Q: The target is a bacterial DUF6953 family protein.

Target sequence: MTQTNQSVAQWLYNEIMEKGYVYQGSAVYEISKKFGDTFVYTNKNGNLAISEKVLGEFKKLKNNISEGSIEWDRSERAWRYKQ

Starting nanobody, numbered sequentially along the chain: EVQLVESGGGLVQPGGSLRLSCAASGFTFKNYGLIGWVRRAPGKGEELVAYISIVFGTTDYADSVKGRFTISADISKNTAYLQMNSLRVEDTAVYYCAKLKSYLLSDSYHWGQGTLVTVSS

The two are predicted to dock like this:
Amino acid sequence: MTQTNQSVAQWLYNEIMEKGYVYQGSAVYEISKKFGDTFVYTNKNGNLAISEKVLGEFKKLKNNISEGSIEWDRSERAWRYKQ
Amino acid sequence: EVQLVESGGGLVQPGGSLRLSCAASGFTFKNYGLIGWVRRAPGKGEELVAYISIVFGTTDYADSVKGRFTISADISKNTAYLQMNSLRVEDTAVYYCAKLKSYLLSDSYHWGQGTLVTVSS
Repeated sequence: MTQTNQSVAQWLYNEIMEKGYVYQGSAVYEISKKFGDTFVYTNKNGNLAISEKVLGEFKKLKNNISEGSIEWDRSERAWRYKQ
Repeated sequence: EVQLVESGGGLVQPGGSLRLSCAASGFTFKNYGLIGWVRRAPGKGEELVAYISIVFGTTDYADSVKGRFTISADISKNTAYLQMNSLRVEDTAVYYCAKLKSYLLSDSYHWGQGTLVTVSS
């Protein structure tokens, strides 16, 4: 089965829902390892970042939550599932 | 707790059809929408044969079953289905419904107890 922006976004969403709190830096590393480099890029500061296409699909999953929410913790650069 | 209960397996002749069901509890498809069917044939490893992403409305299949199997879900019943047509002897396996984290079977996930499908003359 082929990995897509949707499938990688689904993994990110499920990771956050399972763990409750996920650092972006940890997630981007896992995405590169599990799914390959097409879903990440090196930003201007030389740091690995999740592709905007994956984040776009992730936003659709986040916005579909019927119970609770996924919130961005700006200071820690992490997602939190809040019931 | 997460629980998945498969049913619908049995003995069928080659060319026949079966419909598997998977009743889920402890989570909702609406909030967690990646469900798959995994099979384990005698002497072989696990194979993800089909998945459905509820939010994206997308499905995919292993090449070995494309055109013959159809995955679907009824969100209101929290139940997934696998329609298996044109069955072959090599489809003989225990079929598990799985709550998937990703399309990689090496990730963590929850399985039911399985339902046996035997395709034999």

A: All structures and outcomes here are computed, and none is measured.

Q: What does S102E do in the binder's CDR3, where serine rests against target W11?

A: This candidate scores far below the starting design, which stays the template. No reliable bound arrangement emerges, so one can only infer that a longer, charged side chain fits poorly beside the tryptophan.

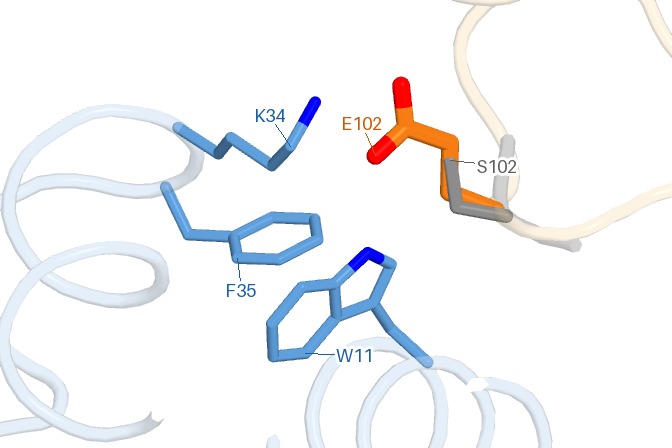
S102E is shown with the old side chain in gray, the new one in orange, and target W11, K34 and F35 in blue. Here and below, any dashes link polar atoms that lie close in one sampled model; the text counts only contacts that most of the models share.

Q: Next door, Y103 lies against target S7. What about Y103L?

A: The modelled interaction gets much stronger, and this becomes the template. Leucine still meets S7. Binder Y32 gains a hydrogen bond to target N14 and binder K101 settles against target E15, while binder K30 and S53 lose interactions with target S66 and Q10, respectively. The smaller side chain may let the loops seat better.

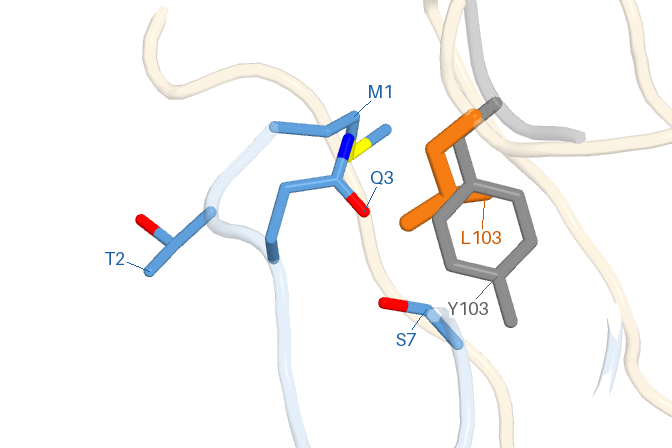
Y103L is shown with target M1, T2, Q3 and S7.

Q: In CDR1, N31 hydrogen-bonds to target S66. How does N31D fare?

A: It is predicted to be harmless but no better, so the template stands. Aspartate keeps the bond, suggesting that either polar group serves, and binder K30 adds a backbone hydrogen bond to target N64.

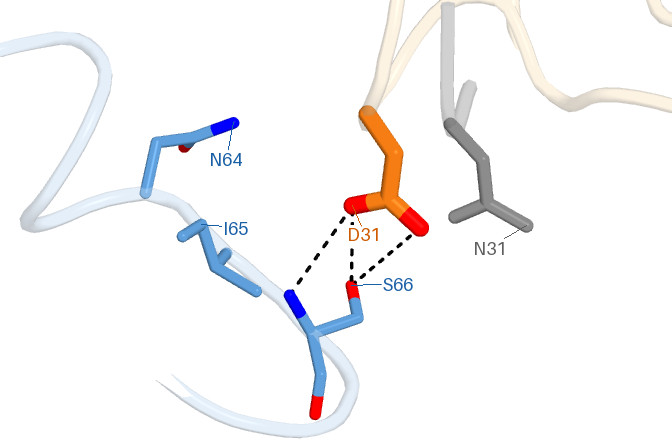
N31D appears beside target N64, I65 and S66.

Q: In this template, S102 touches target W11 and F35. What happens with S102L?

A: It scores far below the template, with no dependable placement on the target. Leucine often suits aromatic neighbours, so the trouble may be lack of room.

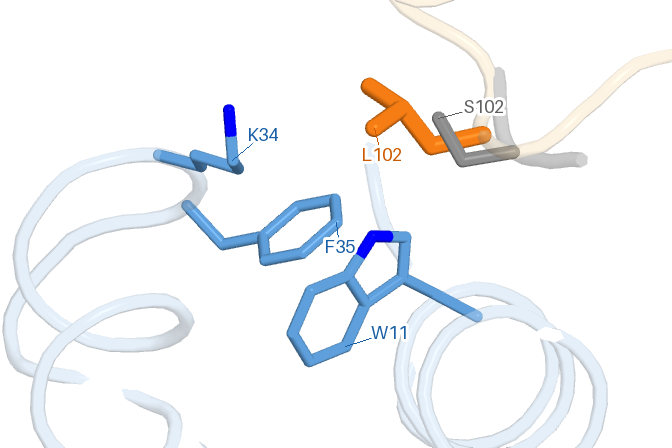
S102L is drawn with target W11, K34 and F35.

Q: And D107Y, where the CDR3 aspartate forms a salt bridge with target K34?

A: The modelled interaction gets much weaker. Tyrosine lies against K34 and hydrogen-bonds to it, but binder Y32 loses its bond to target N14. A neutral ring apparently cannot replace the charge pairing.

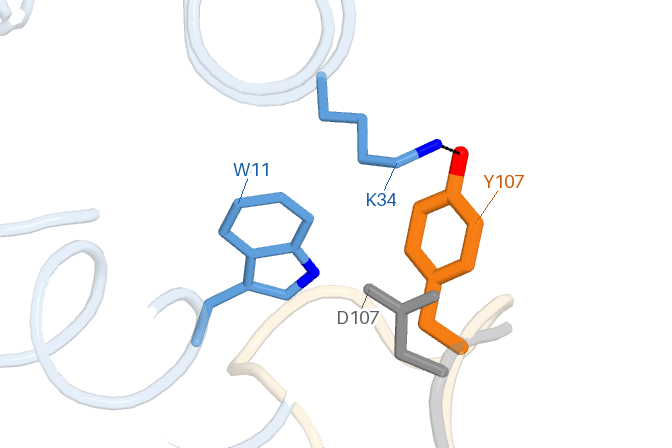
D107Y is shown near target W11 and K34.

Q: L34 in CDR1 leans on target Q10. What does L34N do?

A: The mutation is predicted to be very harmful. Asparagine still touches Q10, so the contacts alone do not explain it. Perhaps this spot needs a nonpolar surface, since burying an amide without hydrogen-bond partners is costly.

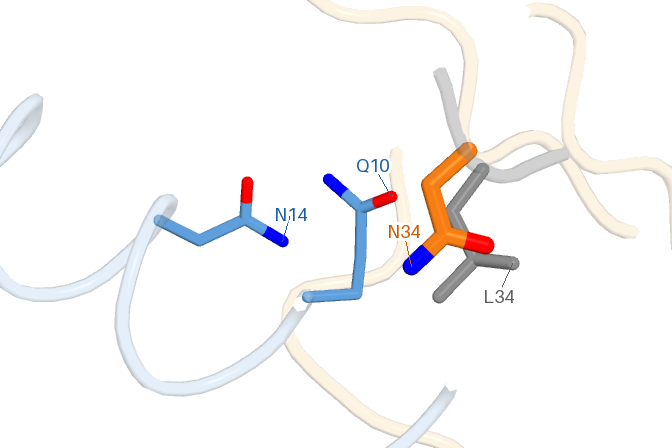
L34N appears with target Q10 and N14.

Q: How about L103F, replacing the CDR3 leucine that meets target S7?

A: This candidate falls far below the template. Phenylalanine reaches target M1, T2 and Q3 as well as S7, so wider contact need not mean a better fit. As with the original tyrosine, the ring may sit awkwardly by the target's N-terminus.

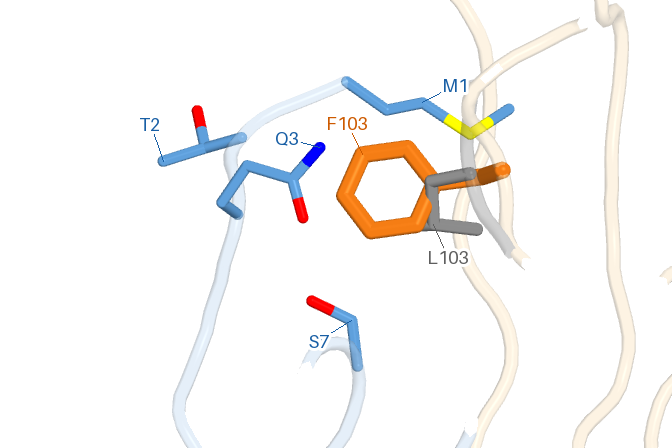
L103F is drawn beside target M1, T2, Q3 and S7.

Q: L104 in CDR3 sits against target K34 and F35. What follows from L104R?

A: The modelled interaction gets weaker. Arginine keeps both contacts and hydrogen-bonds to the backbone of K34, but brings a positive charge close to that lysine. Repulsion probably outweighs the added bond.

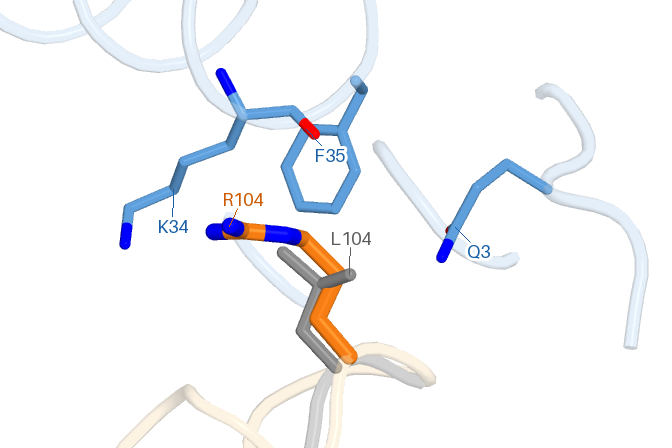
L104R is shown with target Q3, K34 and F35.

Q: What about S102V, at the serine beside target W11 and F35?

A: It scores far below the template. Valine touches both rings, but binder L104 loses contact with target K34. Even a modest branched side chain may push this part of CDR3 out of place.

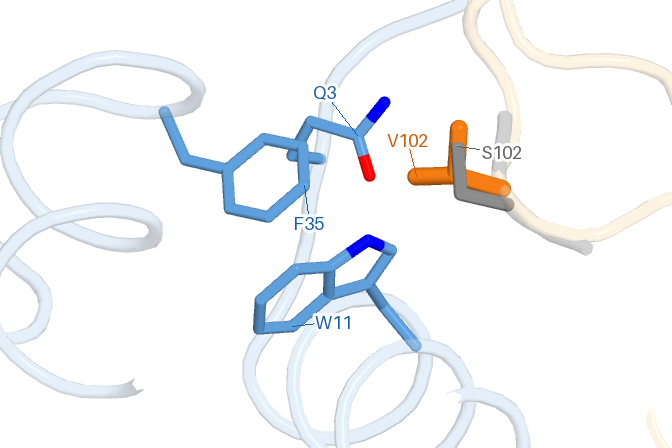
S102V appears near target Q3, W11 and F35.

Q: L103G removes the side chain that meets target S7. What is the effect?

A: It is predicted to be very harmful. Glycine only grazes target M1 and Q3. Binder S53 and D60 gain hydrogen bonds to target Q10 and the T2 backbone, respectively, but the binder Y32 and K101 interactions that came with Y103L vanish. Glycine probably leaves the space unfilled and loosens the loop.

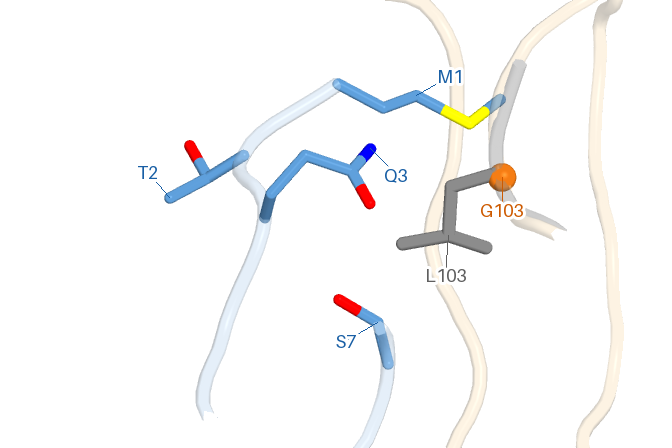
L103G is drawn with target M1, T2, Q3 and S7.

Q: In CDR2, S53 only brushes target Q10. How does S53L compare?

A: It scores above the template and replaces it, carrying Y103L along. Leucine nestles against target Q6 and Q10, and binder L103 now also reaches target Q3. The larger side chain probably fills a gap along the helix, where glutamine's methylene groups offer nonpolar surface.

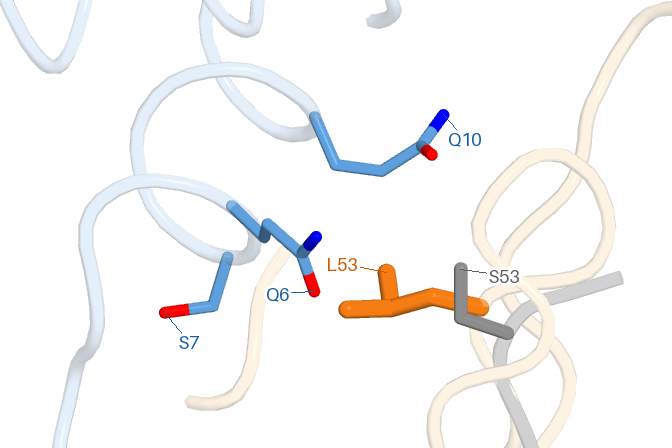
S53L is shown beside target Q6, S7 and Q10.

Q: S108 in CDR3 has no lasting contact with the target. What does S108K change?

A: The candidate scores about level with the template and is not kept. Lysine just skims target E18, and binder N31 loses its backbone hydrogen bond to target Y13. The opposite charges seem to meet too loosely to matter.

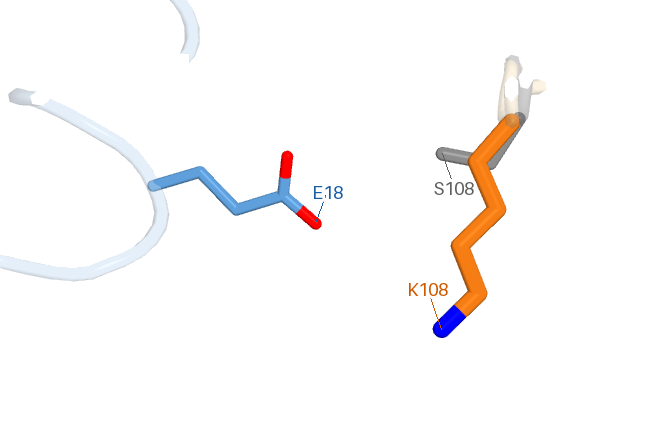
S108K appears with target E18.

Q: And S102F, putting a ring where serine meets target W11 and F35?

A: The modelled interaction gets weaker. Phenylalanine touches both, but binder K101 leaves W11, and hydrogen bonds disappear between binder N31 and target S66 and between the binder's L100 backbone and target N14. Accommodating the ring likely shifts the binder.

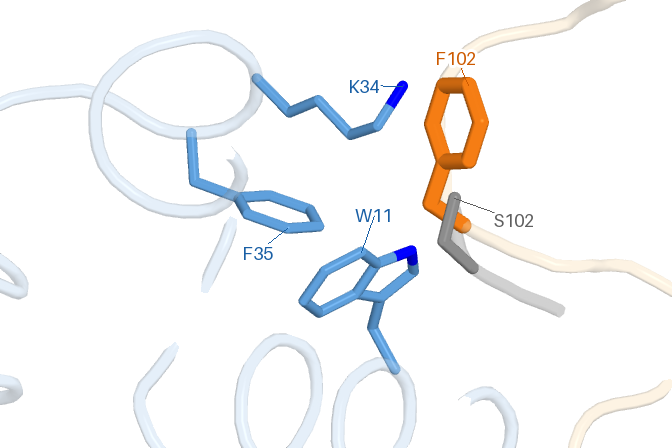
S102F is drawn near target W11, K34 and F35.

Q: K30 in CDR1 rests on target S66 in this template. What about K30L?

A: The predicted effect is neutral, and the template stays. Leucine makes no persistent contact with the target, which suggests that the lysine's contact contributes little.

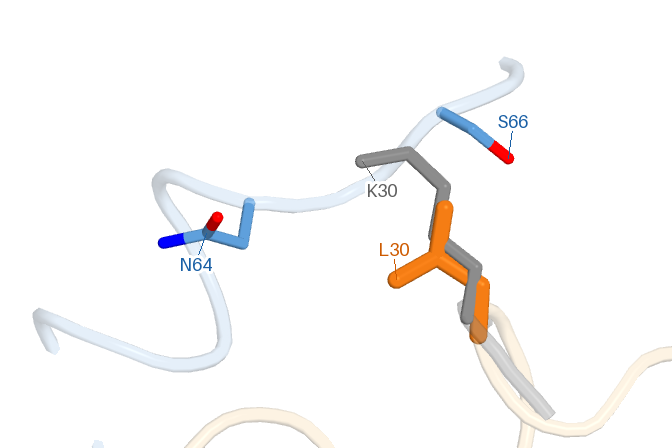
K30L is shown with target N64 and S66.

Q: Y32 in CDR1 touches target N14 and hydrogen-bonds to target E18. How does Y32V do?

A: The modelled interaction is about as strong as before, so tyrosine is retained. Valine's backbone hydrogen-bonds to target Q10 and N14, while binder N31 loses its backbone bond to target Y13. These gains may offset the losses, including the bond to E18.

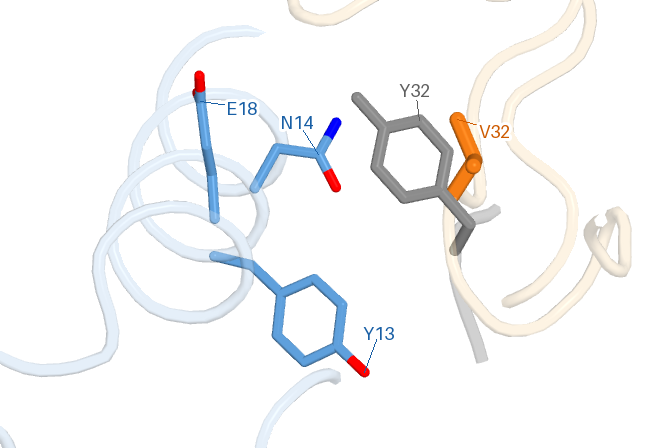
Y32V appears beside target Y13, N14 and E18.

Q: What does S102Y do to the serine's contact with target W11 and F35?

A: The mutation is predicted to be very harmful. Tyrosine touches both, plus target K34, but binder L104 loses K34 and F35, and binder L100 loses its backbone bond to target N14. The ring seems to displace L104 from its patch.

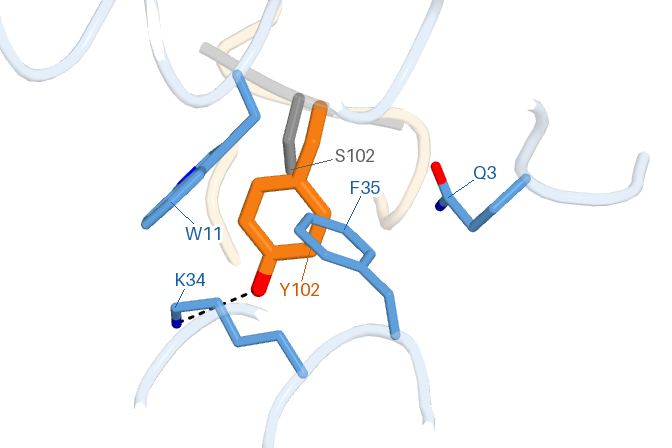
S102Y is drawn with target Q3, W11, K34 and F35.

Q: Which design comes out best overall?

A: The one carrying Y103L and S53L. It scores far above the start, and its interface is predicted with confidence.

Its sequence: EVQLVESGGGLVQPGGSLRLSCAASGFTFKNYGLIGWVRRAPGKGEELVAYILIVFGTTDYADSVKGRFTISADISKNTAYLQMNSLRVEDTAVYYCAKLKSLLLSDSYHWGQGTLVTVSS

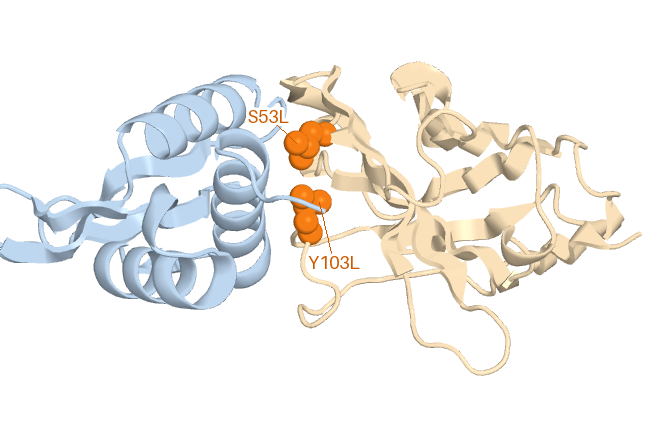
The final complex shows the target in pale blue and the binder in pale orange, with the side chains from S53L and Y103L as orange spheres.

Q: What does this target want from a binder?

A: The predictions favor leucine at three binder positions along the target's N-terminal stretch and first helix: 103 against Q3 and S7, 53 against Q6 and Q10, and 34 against Q10. Around target W11, K34 and F35, they favor a small serine at binder position 102, a nonpolar leucine at 104, and an acidic residue at 107 to pair with the lysine.

In the model, binder K101 also forms salt bridges with target E15 and E18, and the backbones of binder L100 and K101 bond to target N14. Binder V55 and F56 cover the area around target L61. No candidate tests these positions. Binder positions 30, 31, 32 and 108 each tolerate the one substitution tried.

The predictions argue against a ring or glycine at 103, asparagine at 34, positive charge at 104 and giving up the salt bridge at 107. They also disfavor enlarging 102, where acidic, aliphatic and aromatic replacements all score below serine.